User: Here is a GGDEF domain-containing protein from Pseudomonadota, and a minibinder designed against it.

Target: IDRFGRYGGEEFLLVLPDTGEDAAYRMLDRLRAIVAELDWSAFSPGMRVTISAGVATLRQNETSDNFLARADSALYTAKARGRNRITSA

Starting design: MSEDEGRITVVRIEARTSSKPSRRVAAPIAAALLALIIEAVLEARRELGLEDGRPFPIEIPQDDEDGEPEYRVFEFDGGNVVEVEEAQ

Here is the predicted structure of the unmutated complex.
Amino acid sequence: IDRFGRYGGEEFLLVLPDTGEDAAYRMLDRLRAIVAELDWSAFSPGMRVTISAGVATLRQNETSDNFLARADSALYTAKARGRNRITSA
Amino acid sequence: MSEDEGRITVVRIEARTSSKPSRRVAAPIAAALLALIIEAVLEARRELGLEDGRPFPIEIPQDDEDGEPEYRVFEFDGGNVVEVEEAQ
């Protein structure tokens, strides 16, 4: 729907069982750095690619809608803070 | 016991390119990102001691021309990631 989402590339949703917030954050921050430092010029001259991510860990008795909404809000925060960063809800 | 056991975490990722790629450029960029994400998940699972081949989905919502999102599902099989072809 939003041209920025399509303009910025792909969106991904990961469901990670047996994975706490800190472990997810470490994985994503490592991934973020790799993506940001990779040379994307083979695809398009001067192309730079970054990722931003929102992370939420399921709370007791939390609905799936609220669970996903927290991750979405965290992603929005990461983008609002300048992108190329990971925010935990 | 561990702070990870029994916890379910969801992650929303958005990739941003410095300029709008053509469809021909966007597709291989998305494929490269997917490969990097899969490698990151495999590495995280090894660090957590979750190396057995227990399957779980990695749902990647993708817009297509019909407006209906397509989900690509992956399973861990023997320590490898295999894409499972899901019937639409």
């Amino acid at each position: 729907i939003d041209r920025f989402g399509r303009y910025g590339g792909e969106e991904f949703l990961l469901v990670l069982p047996d994975t706490g917030e800190d472990a997810a954050y470490r994985m994503l921050d490592r991934l973020r750095a790799i993506v940001a430092e990779l040379d994307w010029s083979a695809f398009s001259p001067g192309m730079r690619v970054t990722i931003s991510a929102g992370v939420a860990t399921l709370r007791q008795n939390e609905t799936s809608d609220n669970f996903l909404a927290r991750a979405d809000s965290a992603l929005y925060t990461a983008k609002a803070r300048g992108r190329n960063r990971i925010t935990s809800a | 016991m561990s702070e990870d056991e029994g916890r379910i975490t969801v992650v929303r990722i958005e990739a941003r390119t410095s300029s709008k790629p053509s469809r021909r450029v966007a597709a291989p960029i998305a494929a490269a990102l997917l490969a990097l994400i899969i490698e990151a998940v495999l590495e995280a699972r090894r660090e957590l001691g979750l190396e057995d081949g227990r399957p779980f989905p990695i749902e990647i919502p993708q817009d297509d021309e019909d407006g209906e999102p397509e989900y690509r599902v992956f399973e861990f099989d023997g320590g490898n990631v295999v894409e499972v072809e899901e019937a639409q």

How does the binder sit?

Model: Its first strand runs between two target strands, hydrogen-bonding to both backbones. Its helix covers target M27, F12, W40 and F43, and its second strand pairs with target L13. All structures and binding outcomes here are computer predictions, not measurements.

User: The starting design is our incumbent, the best so far. Binder I13, in the first strand, contacts target F12, L14, L28 and I51; in the second, F56 touches target P17 and E59 pairs with target L13. Would I13→H, F56→L and E59→W together outcompete it?

Model: No, they are predicted to lose. L56 adds target L16 and W59 leans on target L13, but H13 loses target L14, L28 and I51. Polar histidine probably suits that greasy pocket poorly, though no substitution is isolated.

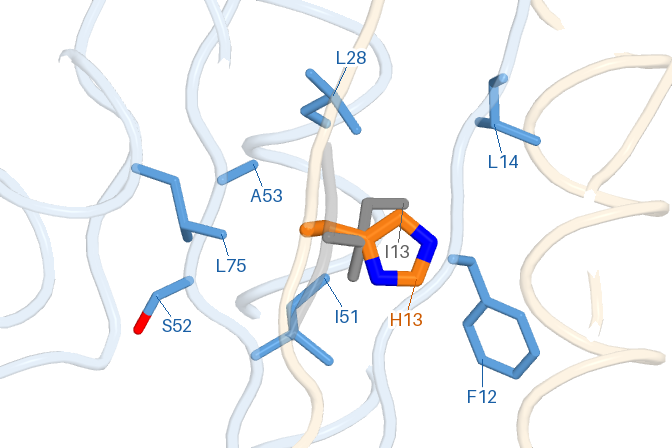
I13→H near target F12, L14, L28 and I51, with the old side chain gray, the new orange and the target blue. In every panel, a dashed line is a polar contact in that particular model; the description keeps to bonds found in a majority of the models.

User: Binder loop residue S19 grazes target Y7 and M47. Would S19→W bind less well?

Model: No, about as well in the prediction. Tryptophan reaches target G46 and M47, perhaps too superficially to matter.

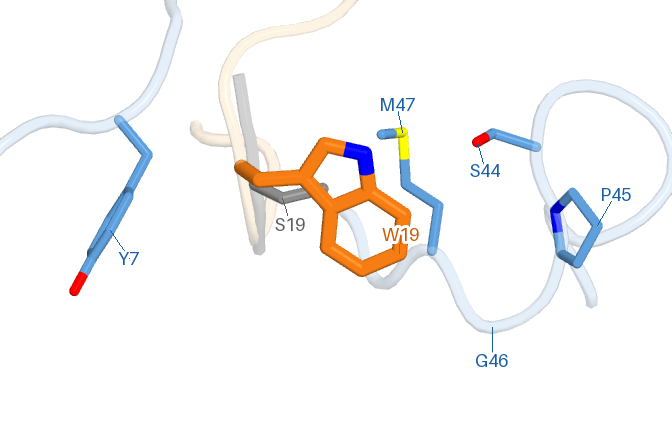
S19→W beside target Y7, G46 and M47.

User: Binder loop residue E3 lies near target D22, also negative. Does E3→A help or harm?

Model: Neither, as modelled. Alanine makes no lasting contact, and the repulsion it removes was probably weak.

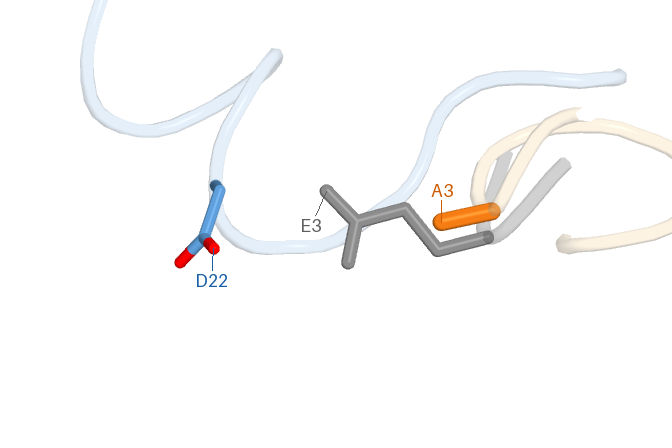
E3→A beside target D22.

User: Binder loop residue R7 touches target G20 and T57, helix residue I29 touches target W40, F43 and M47, and E59 pairs with target L13. What is expected from R7→Q, I29→L and E59→I?

Model: No effect is expected. Q7 and I59 keep their backbone bonds, which likely matter most there; L29 trades target M47 for F4.

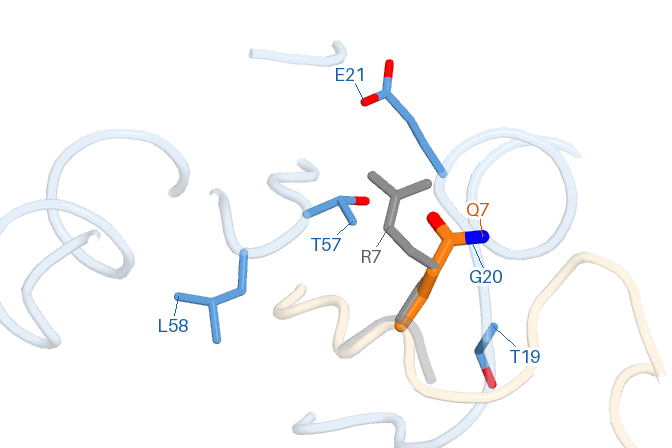
R7→Q near target T19, G20 and T57.

User: Binder loop residue L50 rests against target D18. Does L50→V tend to improve or spoil binding?

Model: It seems to do neither in the prediction. The shorter valine still reaches target D18.

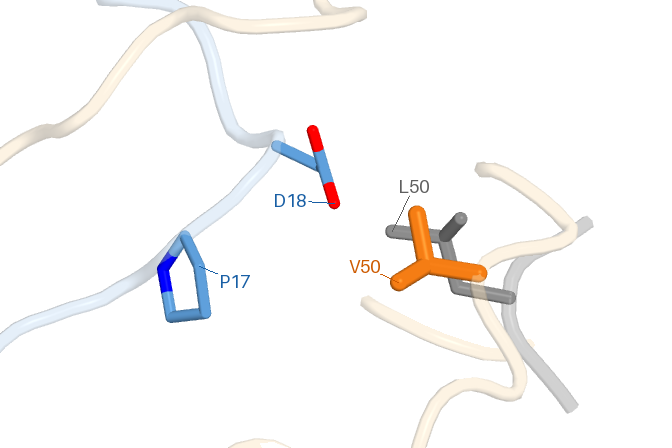
L50→V beside target P17 and D18.

User: Binder loop residue E5 brushes target D18. In the first strand, V11 touches target L14 and L28, and R12 forms salt bridges with target E11 and D72. How do E5→Y, V11→I and R12→Y affect recognition?

Model: Predicted recognition is essentially the same. Y5 stays marginal, I11 adds target L16 and V55, and Y12 loses the bridges but still covers target L13, A71 and L75. Gains and losses may cancel.

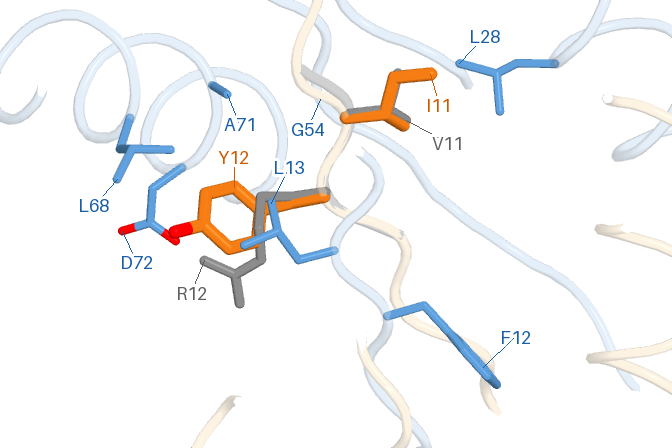
R12→Y and V11→I among target L13, L28, A71 and D72.

User: Binder helix residue E43 forms a salt bridge with target R30. Would E43→A outcompete the incumbent?

Model: Plausibly not; they are modelled as evenly matched. The bridge goes, but binder E47 still pairs with that arginine, perhaps sufficiently.

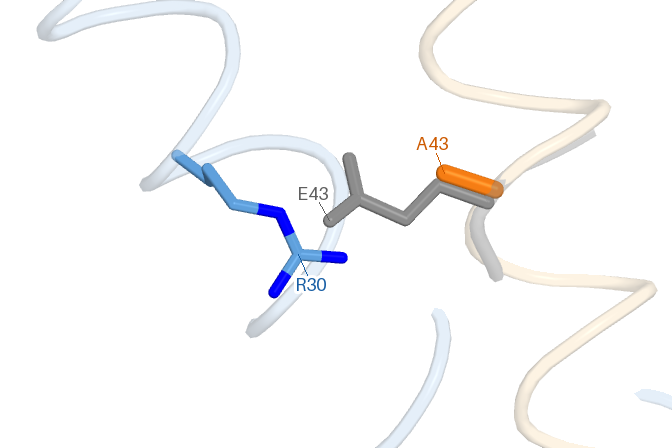
E43→A beside target R30.

User: Would R12→L alone, at the binder position bridging target E11 and D72, bind less well?

Model: No, predicted binding is similar. Leucine keeps the backbone bond to target G54 and contact with target L13 and A71. As with tyrosine, the charge appears dispensable.

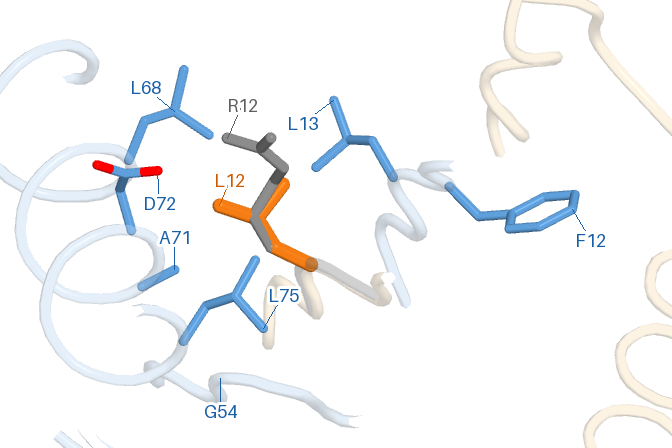
R12→L near target L13, A71 and D72.

User: Binder I29 touches target W40, F43 and M47, neighboring A30 touches target E10, and second-strand Q62 has no steady partner. Do I29→L, A30→G and Q62→L help or harm?

Model: Neither, computationally. L29 loses target M47, G30 only skims target F12, and L62 meets target R3, possibly an even trade.

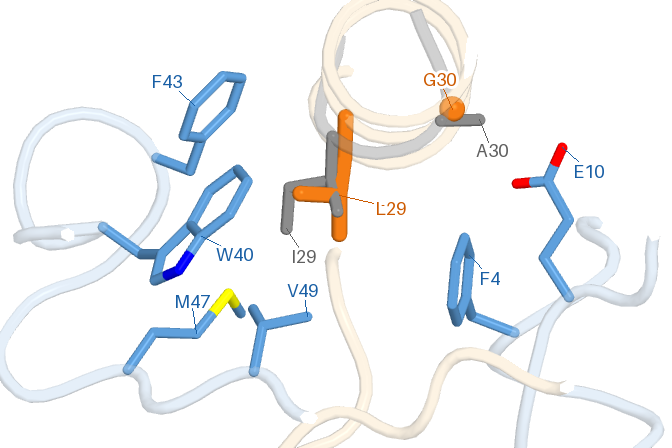
I29→L and A30→G near target E10, W40, F43 and M47.

User: What is expected from I29→V alone, at that same three-residue patch?

Model: No effect is expected. Valine retains only target F43, suggesting the patch need not be filled tightly.

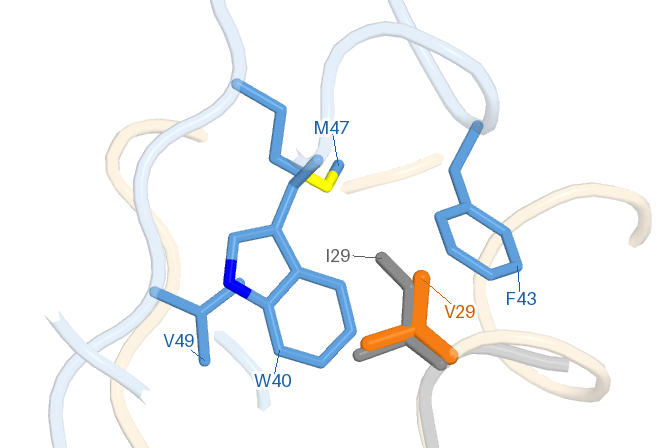
I29→V near target W40, F43 and M47.

User: Binder strand residue E14 forms a salt bridge with target K79. In the helix, L33 contacts target F12, V35, W40 and V49, and L36 touches target W40. Do E14→M, L33→Q and L36→F improve or spoil binding?

Model: They are predicted to spoil it badly. M14 loses the bridge, Q33 merely grazes target E10 and F12, and F36 keeps target W40. Replacing leucine with polar glutamine in a hydrophobic cluster is the likeliest cause, but the others may contribute.

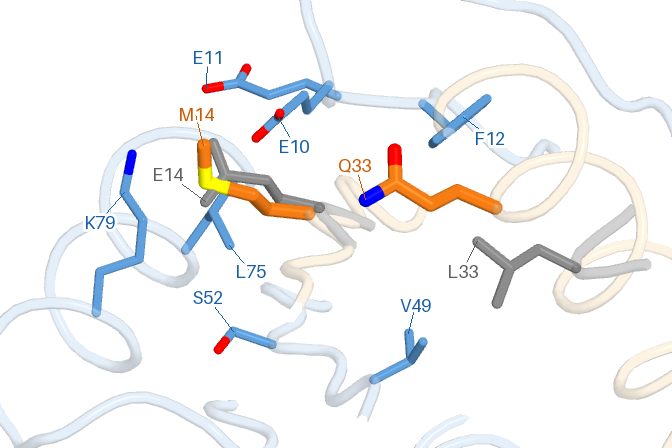
E14→M and L33→Q near target F12, V49, L75 and K79.

User: Binder T17, in the first strand, hydrogen-bonds to the backbone of target Y7 and G8 and touches target M47. Loop residue P21 brushes target M47, and helix residue P28 contacts target F43. How do T17→F, P21→V and P28→G affect recognition?

Model: Predicted recognition improves, making this the incumbent. F17 spreads across target G8, G9, E10, M47 and V49; glycines plausibly leave room for its ring. V21 makes a backbone hydrogen bond with target Y7, perhaps using the amide hydrogen proline lacks. Binder R23 and A26 also reach that tyrosine, while G28 largely releases target F43. No substitution can be credited alone.

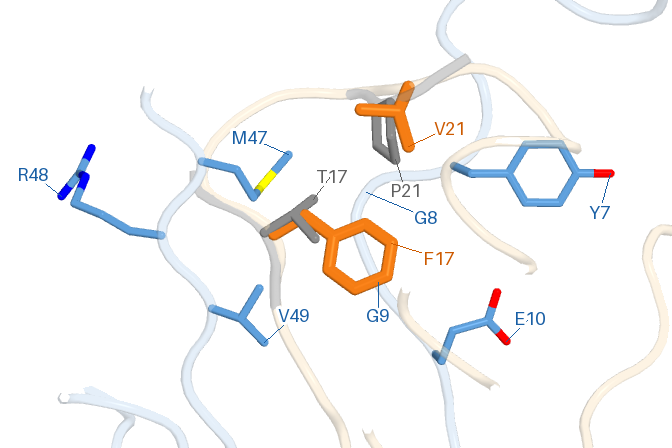
T17→F and P21→V near target Y7, G8, G9 and M47.

User: Binder P57, in the second strand, touches target V15 and pairs with its backbone. Would P57→Y outcompete the new incumbent?

Model: Yes, it is predicted to, and it joins the previous three substitutions in the incumbent. Tyrosine has the same partner, so its contacts do not explain the gain. It may simply suit a strand better than proline.

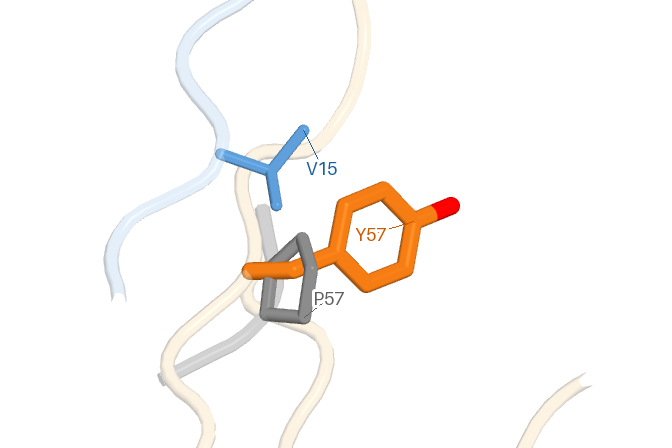
P57→Y beside target V15.

User: Binder E5 only brushes target D18. Would E5→A bind less well?

Model: No, about as well, as modelled. Alanine is equally peripheral, so this side chain probably matters little.

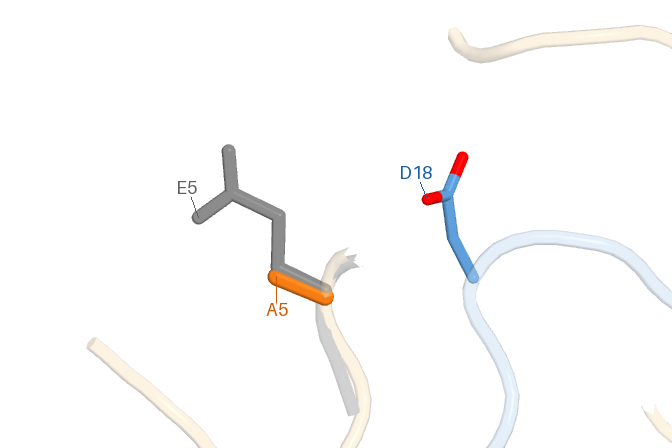
E5→A beside target D18.

User: Binder helix residue R23 touches and hydrogen-bonds to target Y7. Does R23→Y help or harm?

Model: Neither, in the prediction. The hydrogen bond goes but the contact stays, which may be enough.

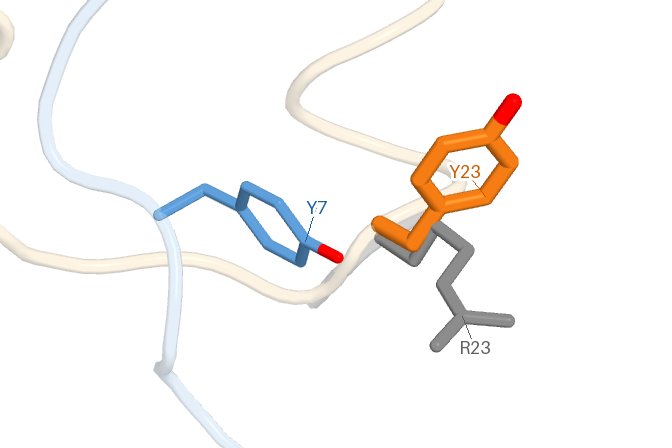
R23→Y beside target Y7.

User: Binder loop residue K20 skims target R6, Y7 and G8, helix residue A26 touches target Y7, and loop residue D63 has no steady partner. What is expected from K20→Y, A26→V and D63→Q?

Model: No effect is expected. Y20 settles against target Y7 as binder V21 loses its side-chain contact there, V26 shifts to target E10, and Q63 stays free. Contacts seem redistributed rather than added.

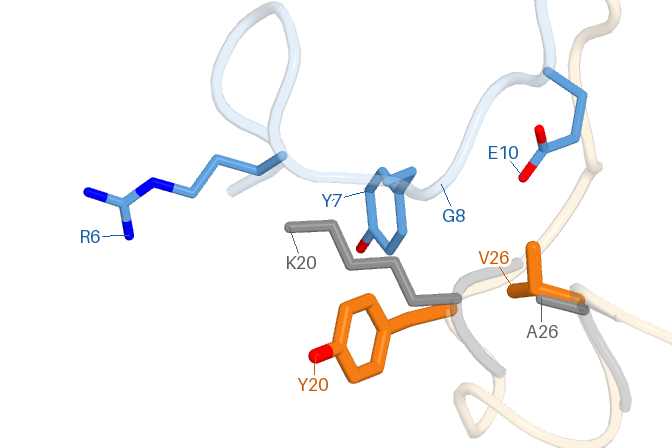
K20→Y and A26→V near target R6, Y7, G8 and E10.

User: Binder I29 still touches target W40, F43 and M47. Does I29→L alone improve or spoil binding?

Model: Neither, by the prediction. Leucine, similarly large and greasy, keeps all three.

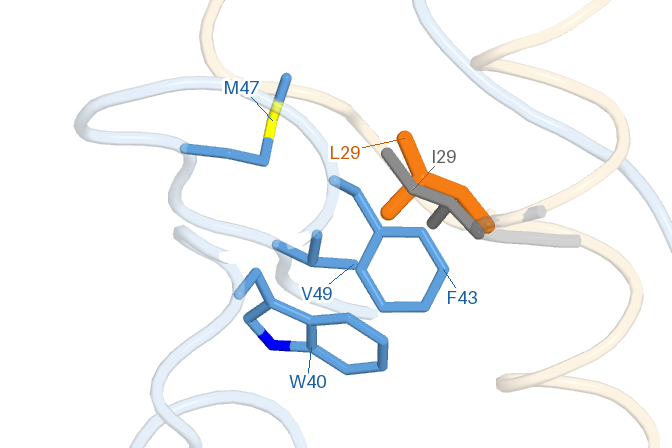
I29→L near target W40, F43 and M47.

User: Binder F17 covers target G8 to E10, M47 and V49, I29 sits as before, and helix residue A40 touches target M27 and L31. How do F17→Y, I29→M and A40→I affect recognition?

Model: Computed recognition is essentially unchanged. Y17 loses target E10, M29 loses target W40, and I40 adds target R30 and I34. Either ring apparently fits at 17.

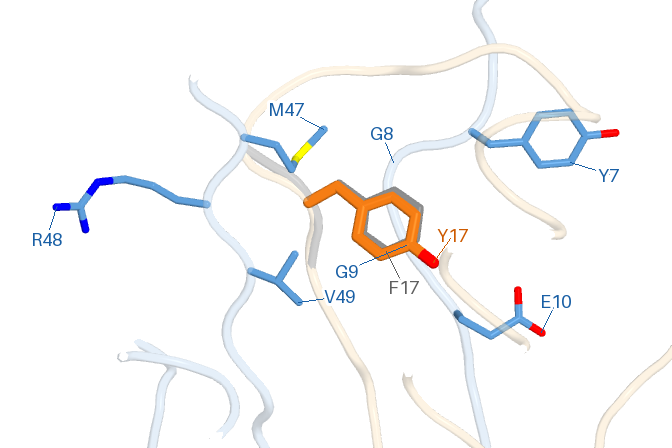
F17→Y near target G8, G9, M47 and V49.

User: Binder strand residue R16 pairs with target T50 and lies against target R83, also positive. Would R16→N outcompete the incumbent?

Model: Plausibly not; they are predicted to be evenly matched. Asparagine keeps both contacts without the repulsion, which apparently cost little.

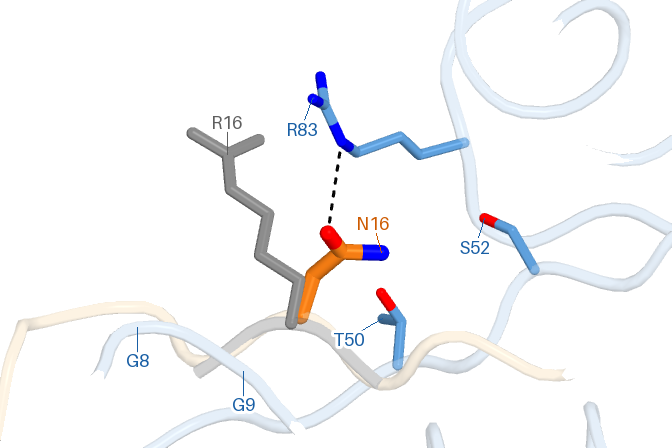
R16→N near target T50 and R83.

User: Which design is best overall?

Model: The one carrying T17→F, P21→V, P28→G and P57→Y. It is predicted to bind far better than the start, with a confidently modelled interface.

Final design: MSEDEGRITVVRIEARFSSKVSRRVAAGIAAALLALIIEAVLEARRELGLEDGRPFYIEIPQDDEDGEPEYRVFEFDGGNVVEVEEAQ

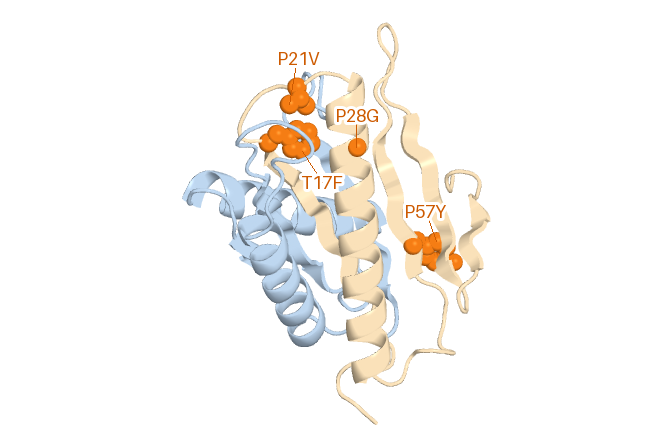
The final complex, target pale blue and binder pale orange, with side chains that differ from the start as orange spheres.

User: What does this target want from a binder?

Model: The predictions favor a strand paired along both edges, with hydrophobic residues at binder 8, 10, 11 and 13, and a helix presenting L33 and I37 to target F12. They favor an aromatic at 17, valine at 21 and glycine at 28, supported only as a group, and tyrosine over proline at 57. Position 29 accepts several hydrophobic side chains, and the charges at binder 3, 5, 12, 16, 23 and 43 look individually dispensable. Avoid polar residues at 13 and 33, and be wary of removing E14's salt bridge to target K79, though each warning comes from a combined change.